Researcher: The target is a DUF721 domain-containing protein from an unclassified Actinomycetota bacterium.

Target sequence: MSRRGDEPRSLGEVLDGLAGRLRRVDLRTVDEVRSLWTSAVDPVLAEHCRVEMVRDGVLVVTVPSGAFAQRVTDEEASILAVYAVLGARAPRAVRAIVRDHTEGS

Starting nanobody, numbered sequentially along the chain: QVQLVESGGGLVQAGGSLRLSCAASGSISNIYDMGWYRQAPGKQRELVATILNDGRILYADSVKGRFTISRDNAKNTVYLQMNSLKPEDTAVYYCRHTLDAGGRLSSYWGQGTQVTVSS

A model of the two together, with the target as the first chain:
């Protein structure tokens, strides 16, 4: 149910900053990577972990705890095998970042 | 409560065609996505084709142009038409449905159907 409310700036300000660089970034690829997450992991990971982006061939995922980070790390090979569907655009590694439980300020 | 049954696998010569079906039984309220996966011996299970939750369709580069995924919502069935089959397509093929029920996701896997492509 999360919306764009996590951004400290407006969407318009973010898009202005990105407009000059969109030649190198395919926004449809970003959407596809996020949509594939439920295909790549079981529902528990899908509900609690969020794909943030792909950067430099790395799939970045935020997770709620170290236990989830370990799950993602343990499943890296199987996750990447699903993402191989993207061919040359596929990530080659997965990085889990634990989000702070006190986050919300 | 939801069961997925694959059919249509078998032995076929290279260059041939097969059509896989995956019929879902039980009560299905909100399909999030559906897809076909395959696993060859000694390899990780890989995604072959999927219909994403927004309706977009993705294919693995290795099958693009040869395989077609489709769905029949009235029968709760997803299909994989496989043309121009190659020996490297030999694998067990699995279907998966992900359902969204009241904000909670659940996924279901079929039992798998063997596809063998002889040279």
């Amino acid at each position: 149910m999360s919306r764009r409310g996590d951004e400290p700036r407006s969407l318009g300000e973010v898009l202005d900053g990105l407009a000059g660089r969109l030649r190198r970034v395919d926004l449809r690829t970003v959407d596809e990577v996020r949509s594939l997450w439920t295909s790549a992991v079981d529902p528990v990971l899908a509900e609690h972990c969020r794909v943030e982006m792909v950067r430099d061939g790395v799939l970045v995922v935020t997770v709620p705890s170290g236990a989830f980070a370990q799950r993602v790390t343990d499943e890296e090979a199987s996750i990447l095998a699903v993402y191989a569907v993207l061919g040359a655009r596929a990530p080659r590694a997965v990085r889990a970042i634990v989000r702070d439980h006190t986050e919300g300020s | 409560q939801v069961q997925l049954v694959e059919s249509g696998g078998g032995l076929v010569q290279a260059g041939g065609s097969l059509r896989l079906s995956c019929a879902a039984s039980g009560s299905i309220s909100n399909i999030y996505d559906m897809g076909w996966y395959r696993q060859a011996p000694g390899k990780q299970r890989e995604l072959v084709a999927t219909i994403l939750n927004d309706g977009r369709i993705l294919y693995a580069d290795s099958v693009k142009g040869r395989f077609t995924i489709s769905r029949d919502n009235a029968k709760n069935t997803v299909y994989l038409q496989m043309n121009s089959l190659k020996p490297e397509d030999t694998a067990v093929y699995y279907c998966r449905h992900t359902l969204d029920a009241g904000g909670r996701l659940s996924s279901y896997w079929g039992q798998g159907t063997q596809v063998t492509v002889s040279s």

Modeller: All structures and binding changes here are computed from predicted interfaces, not measured.

Researcher: What does the first trial, p.Asn53Asp in the nanobody's CDR2, do?

Modeller: The design is far less likely to bind, by the model. Asn53 only grazes the target's Ser35, yet with aspartate no reliable pose emerges. A new negative charge may be unwelcome near the target's acidic Asp31 and Glu32.

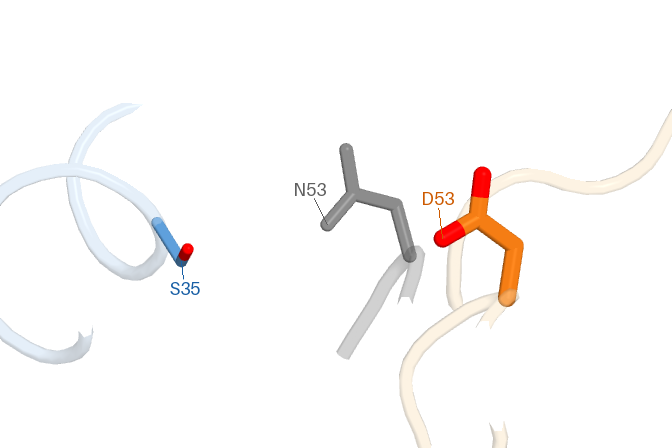
p.Asn53Asp overlaid on the parent's pose near Ser35, with the old side chain gray, the new one orange and target residues blue. In every panel, a dashed line is a polar contact in that particular model; the text goes by what most predictions agree on, which may be fewer bonds.

Researcher: And next door, p.Leu52Val?

Modeller: The modelled interaction gets much weaker. Leu52 rests against the target's Ser35, and the valine variant has no dependable placement. Valine is still hydrophobic, but shorter and branched nearer the backbone, so it may not reach the helix.

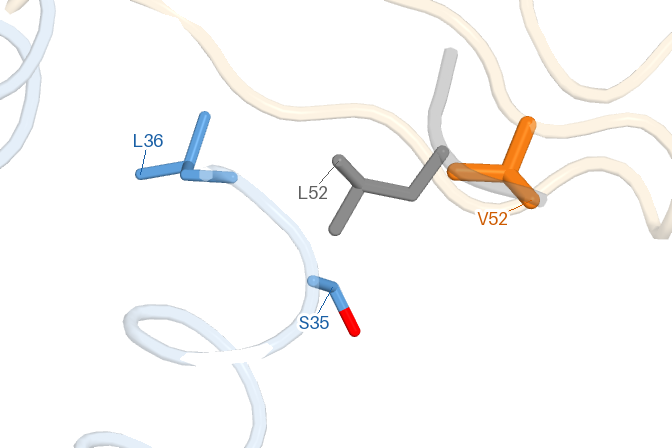
p.Leu52Val overlaid on the parent's pose, with target Ser35 and Leu36.

Researcher: Suppose p.Asn53Asp is combined with p.Gly103Arg in CDR3?

Modeller: The pair badly underperforms in silico. Gly103 lies at the fringe of the target's Glu47, where arginine might form a salt bridge, but no convincing complex appears. Since p.Asn53Asp does as much alone, this says little about the arginine.

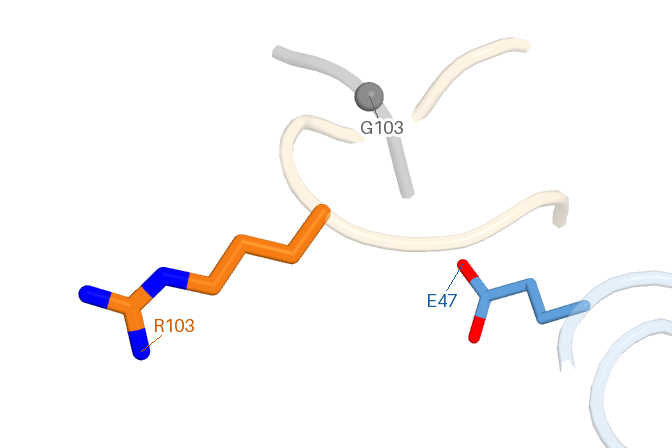
p.Gly103Arg overlaid on the parent's pose, with target Glu47.

Researcher: How about p.Leu58Tyr in CDR2?

Modeller: It is predicted to be very harmful. Leu58 sits against the target's Glu32 and Leu36, and with tyrosine the model cannot settle on a pose. The larger ring and its polar hydroxyl may fit poorly there.

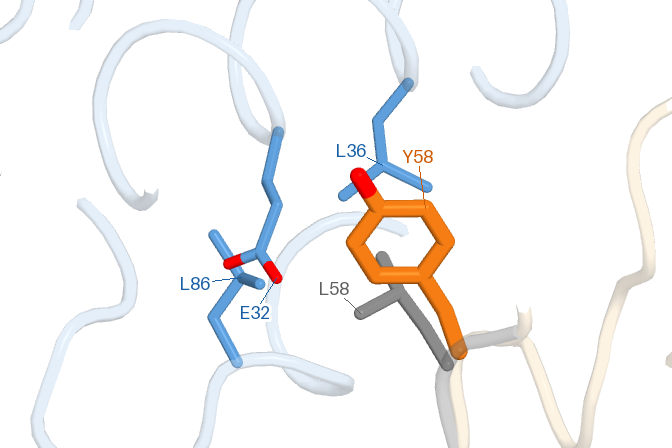
p.Leu58Tyr overlaid on the parent's pose, with target Glu32, Leu36 and Leu86.

Researcher: What happens with p.Arg96Leu, at the base of CDR3?

Modeller: Binding becomes much less likely, by the model. Arg96 lies against the target's Ser39 and hydrogen-bonds to the backbone of Thr38, Ser39 and Val41. Carbonyls exposed at a helix end suit a positive hydrogen-bond donor. Leucine's side chain cannot donate, which probably explains why no trustworthy pose remains.

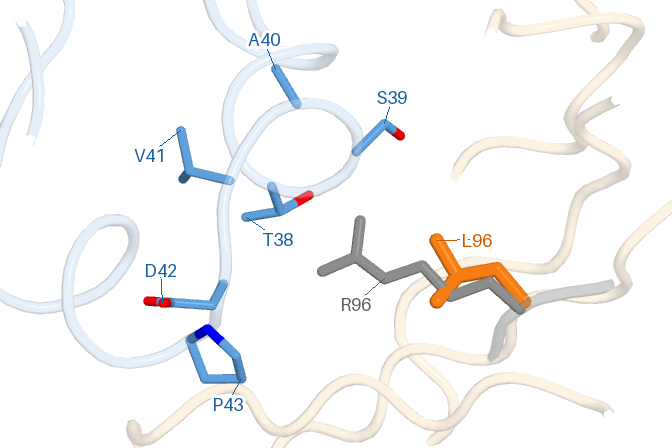
p.Arg96Leu overlaid on the parent's pose, with target residues Thr38 through Pro43.

Researcher: And p.Arg56Ala, in CDR2?

Modeller: It underperforms by a wide margin in silico, with no secure placement. Arg56 sits near the target's like-charged Arg28, but it also leans on Asp31 and hydrogen-bonds to Ser35. Losing that reach and charge apparently costs more than relieving any repulsion gains.

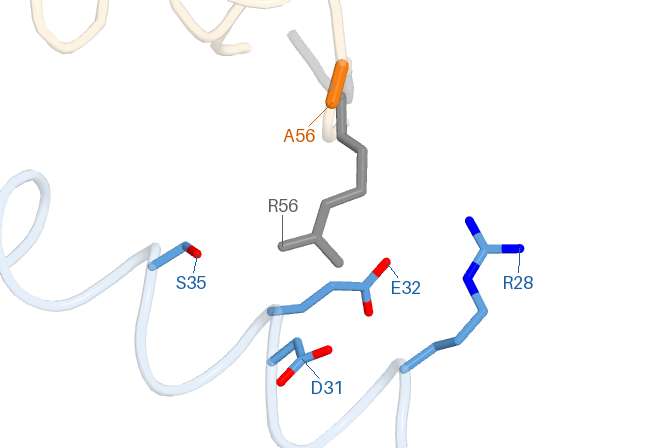
p.Arg56Ala overlaid on the parent's pose, with target Arg28, Asp31, Glu32 and Ser35.

Researcher: What about p.Asp33Asn in CDR1 together with p.Ser107Ala in CDR3?

Modeller: The modelled interaction gets stronger, and both mutations enter the parent sequence. Asp33 hydrogen-bonds to the target's Thr38; Asn33 keeps that and adds Ser39 and Ser35, including the latter's backbone. An amide can donate as well as accept, which plausibly suits this hydroxyl-rich surface. Ala107 touches the target's Pro43, as serine does.

Elsewhere, the binder's Leu52 gains contact with Glu32 and Leu36, and its Gln44 with Ser78. Its Leu58 loses Glu32, and Arg96 loses the bond to Ser39's backbone. The contacts point toward Asn33, but neither mutation is tested alone.

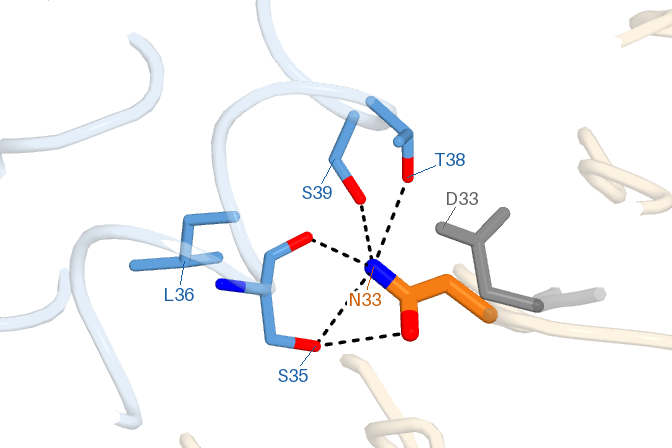
p.Asp33Asn with target Ser35, Leu36, Thr38 and Ser39.

Researcher: From that parent, how do p.Tyr59Ser in CDR2 and p.Leu105Gly in CDR3 fare?

Modeller: Together they are predicted to be very harmful, and the pose becomes uncertain. Tyr59 only brushes the target's Val85, whereas Leu105 covers Ala46 and Glu47 and bonds to Glu47 through its own backbone. Glycine removes that packing and may loosen the loop, though the serine could contribute too.

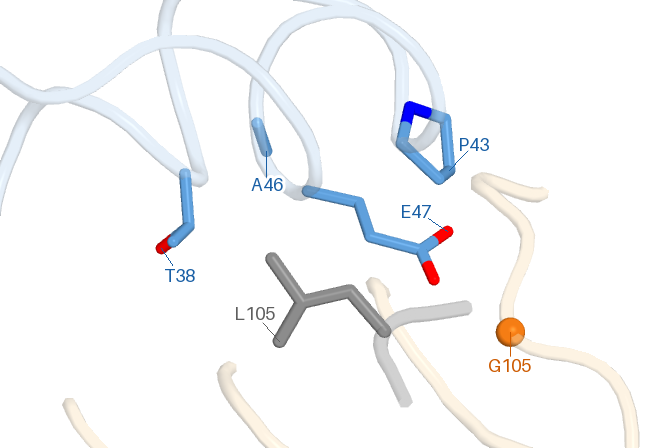
p.Leu105Gly with target Thr38, Pro43, Ala46 and Glu47.

Researcher: What does p.Leu52Thr do?

Modeller: The design is much less likely to bind, by the model. In this parent Leu52 spans the target's Glu32, Ser35 and Leu36; threonine gives no reliable complex. Like valine, it is short and branches early, suggesting that leucine's length and shape matter.

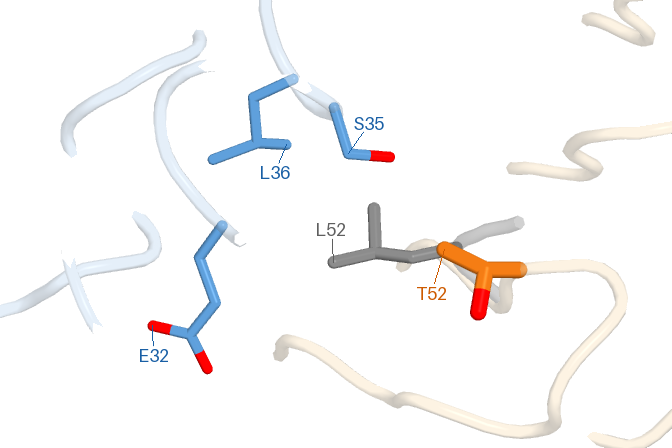
p.Leu52Thr overlaid on the parent's pose, with target Glu32, Ser35 and Leu36.

Researcher: And p.Asn53Phe with p.Leu58Lys?

Modeller: They fall far below the parent in silico. The nanobody adopts a different pose: Asn53's hydrogen bond to the target's Ser35 gives way to Phe53 lying against His48, Pro64 and His101. Leu58 meets the target's Leu36 and Val85, but Lys58 finds no lasting partner. Either the bulky ring or a charge at that hydrophobic patch could drive the move.

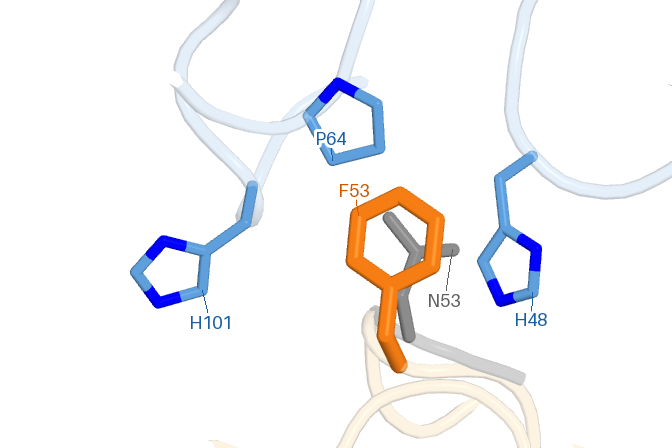
p.Asn53Phe with the parent binder overlaid on the new pose, beside target His48, Pro64 and His101.

Researcher: What if p.Leu58Tyr comes with p.Tyr59Val?

Modeller: The modelled interaction weakens sharply. Leu58's fit against the target's Leu36 and Val85, and Tyr59's light touch on Val85, give way to an unresolved pose. Tyr58 alone has a similar effect in the starting design, so it may be the cause; Val59 offers no rescue.

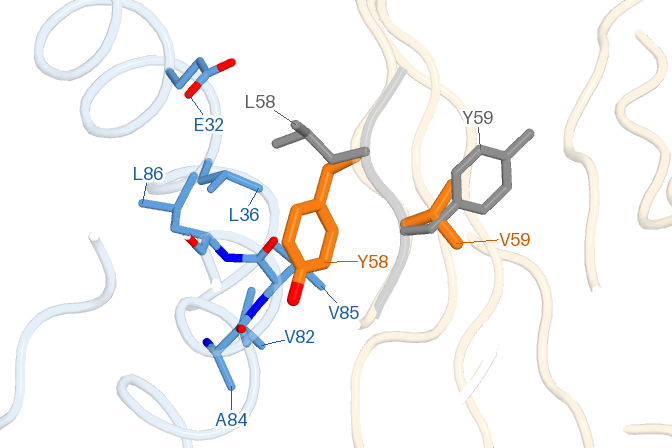
p.Leu58Tyr and p.Tyr59Val overlaid on the parent's pose, with target Glu32, Leu36, Val82, Ala84, Val85 and Leu86.

Researcher: How does p.Leu105Val do alone?

Modeller: It is predicted to be highly harmful, leaving no credible pose. Valine could in principle keep Leu105's backbone bond to the target's Glu47. The likelier problem is a shorter side chain that cannot cover Ala46 and Glu47, which would also fit the glycine result.

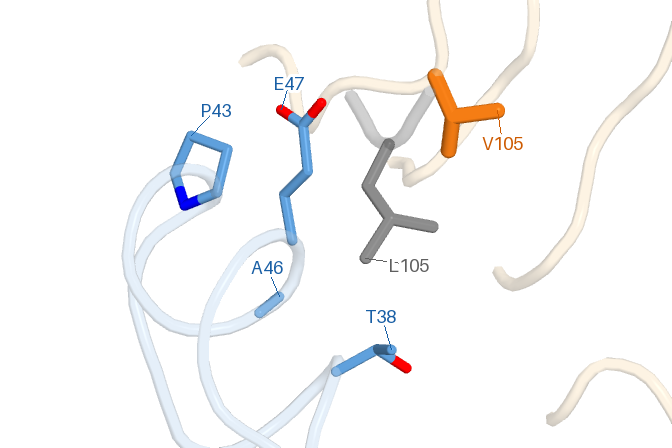
p.Leu105Val with target Thr38, Pro43, Ala46 and Glu47.

Researcher: What about p.Asn30Gly in CDR1 plus p.Thr98Gly in CDR3?

Modeller: This variant is far less likely to bind, by the model. Position 30 has no persistent target contact either way. Thr98 nestles against the target's Thr38 and hydrogen-bonds to its backbone; Gly98 does neither, and the binder's Asn53 also loses its bond to Ser35. Losing Thr98 is the more direct explanation, but either glycine could unsettle its loop.

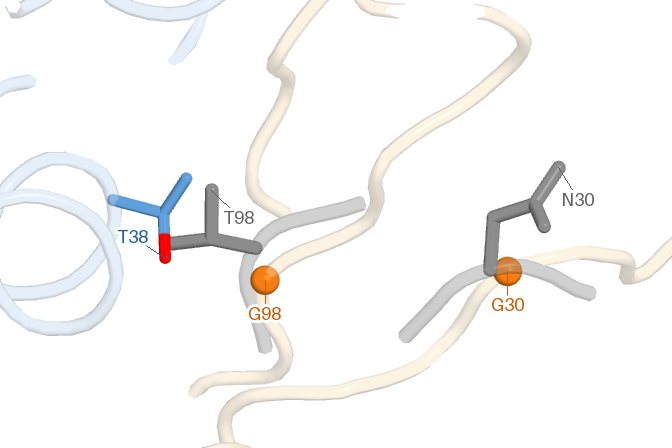
p.Thr98Gly and p.Asn30Gly with the parent binder overlaid on the new pose, beside target Thr38.

Researcher: And p.Asn33Phe paired with p.Leu52Thr?

Modeller: The pair underperforms heavily in silico, without a dependable pose. Phenylalanine cannot make Asn33's hydrogen bonds to the target's Ser35, Thr38 and Ser39, and threonine shortens Leu52's reach toward Glu32, Ser35 and Leu36. Thr52 is already very harmful alone in the model, so the ring's own cost is unknown.

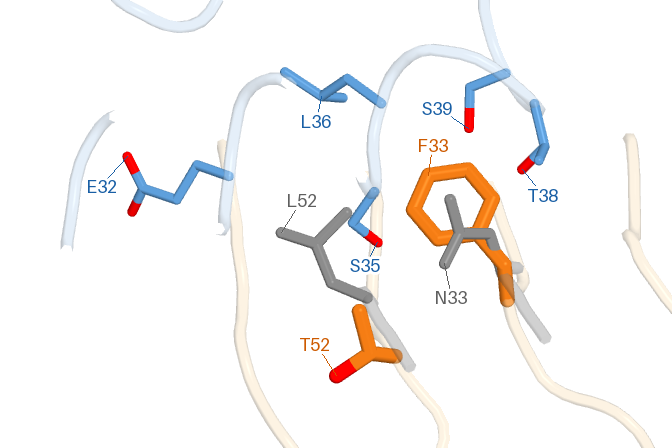
p.Asn33Phe and p.Leu52Thr overlaid on the parent's pose, with target Glu32, Ser35, Leu36, Thr38 and Serine 39.

Researcher: What does p.Met34Val in CDR1 do?

Modeller: It is predicted to be helpful and joins the parent sequence. Neither methionine nor valine makes sustained contact with the target, so contacts don't explain the gain. This position usually points into the nanobody's core, and valine might steady the neighbouring Asn33.

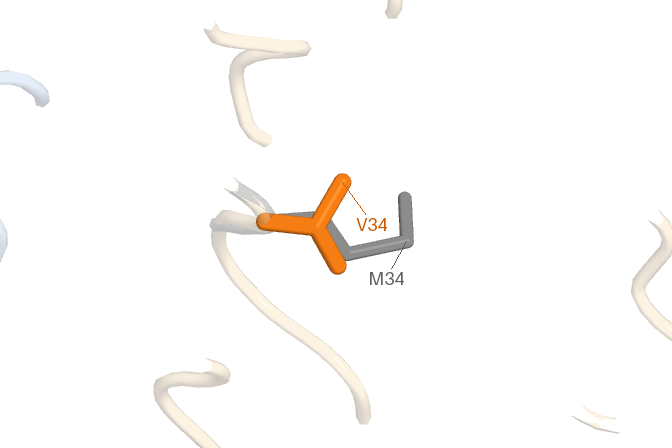
p.Met34Val, with no target residue close enough to be drawn.

Researcher: On that background, how about p.Gly103Lys?

Modeller: The modelled interaction gets weaker. Gly103 skims the target's Glu47, but lysine forms no salt bridge or other stable contact. The binder's Glu46 picks up the target's Ala81, while Leu52 loses Leu36 and Leu105 loses Ala46. Replacing glycine may reshape the loop and shift the fit.

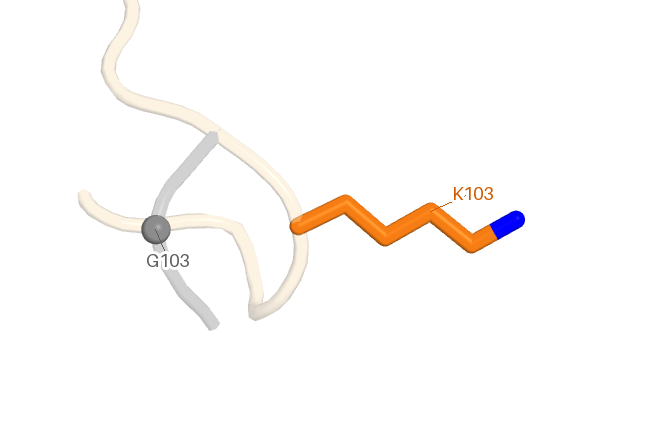
p.Gly103Lys with the parent binder overlaid on the new pose and no target residue close enough to be drawn.

Researcher: And p.Leu58Asp?

Modeller: Binding is much less likely, by the model, and no reliable pose survives. Aspartate puts a charge where leucine meets the target's Leu36 and Val85. Taken with tyrosine and lysine, this suggests that the patch prefers a medium-sized, nonpolar side chain.

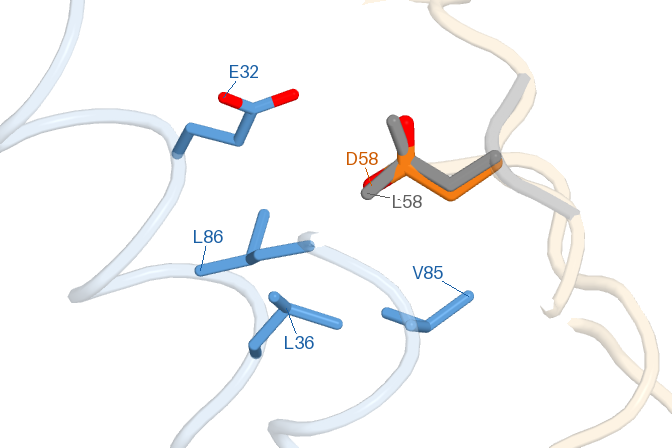
p.Leu58Asp overlaid on the parent's pose, with target Glu32, Leu36, Val85 and Leu86.

Researcher: Which design comes out best overall?

Modeller: The one carrying p.Asp33Asn, p.Met34Val and p.Ser107Ala. It far outperforms the start in silico, with a confidently predicted interface.

Final sequence: QVQLVESGGGLVQAGGSLRLSCAASGSISNIYNVGWYRQAPGKQRELVATILNDGRILYADSVKGRFTISRDNAKNTVYLQMNSLKPEDTAVYYCRHTLDAGGRLSAYWGQGTQVTVSS

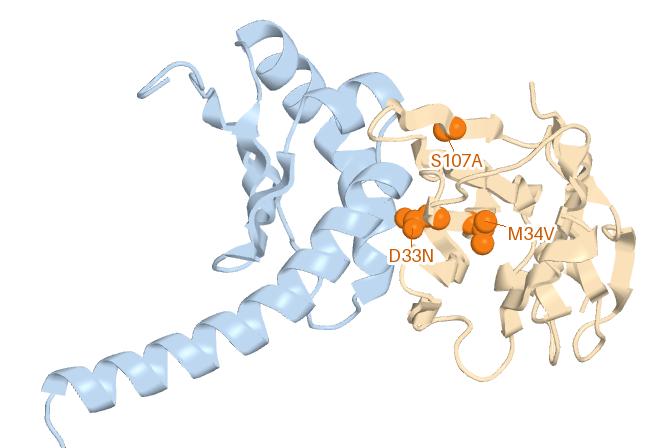
The whole final complex, with the target pale blue, the binder pale orange and the side chains changed by p.Asp33Asn, p.Met34Val and p.Ser107Ala as orange spheres.

Researcher: So what does this target want from a binder?

Modeller: The predictions favor hydrogen bonding around the target's Ser35, Thr38 and Ser39. On the binder, that means neutral amides at Asn33 and Asn53, with Tyr37 and Arg96 reaching the backbone near the helix end. Arg96 bonds to Ser39 again in the final model. Arg56 is worth keeping, though it ends up against Glu32, and Thr98 probably is too.

Around that polar centre, they favor leucines: binder Leu52 against Glu32, Ser35 and Leu36, Leu58 against Leu36 and Val85, and Leu105 against Ala46 and Glu47. Small Ala107 is compatible with the target's Pro43, and Val34 appears to help indirectly. The binder's Tyr32 on Thr38, Gln44 on Ala77 and Ser78, and Leu47 on Val82 and Val85 complete the interface, though no trial varies them.

The predictions argue against shortening Leu52 or Leu105, putting a ring or charge at binder position 58, adding an acid at 53, and giving up Arg56 or Arg96. They also favor keeping Gly103, since a positive charge near the target's Glu47 brings no modelled benefit.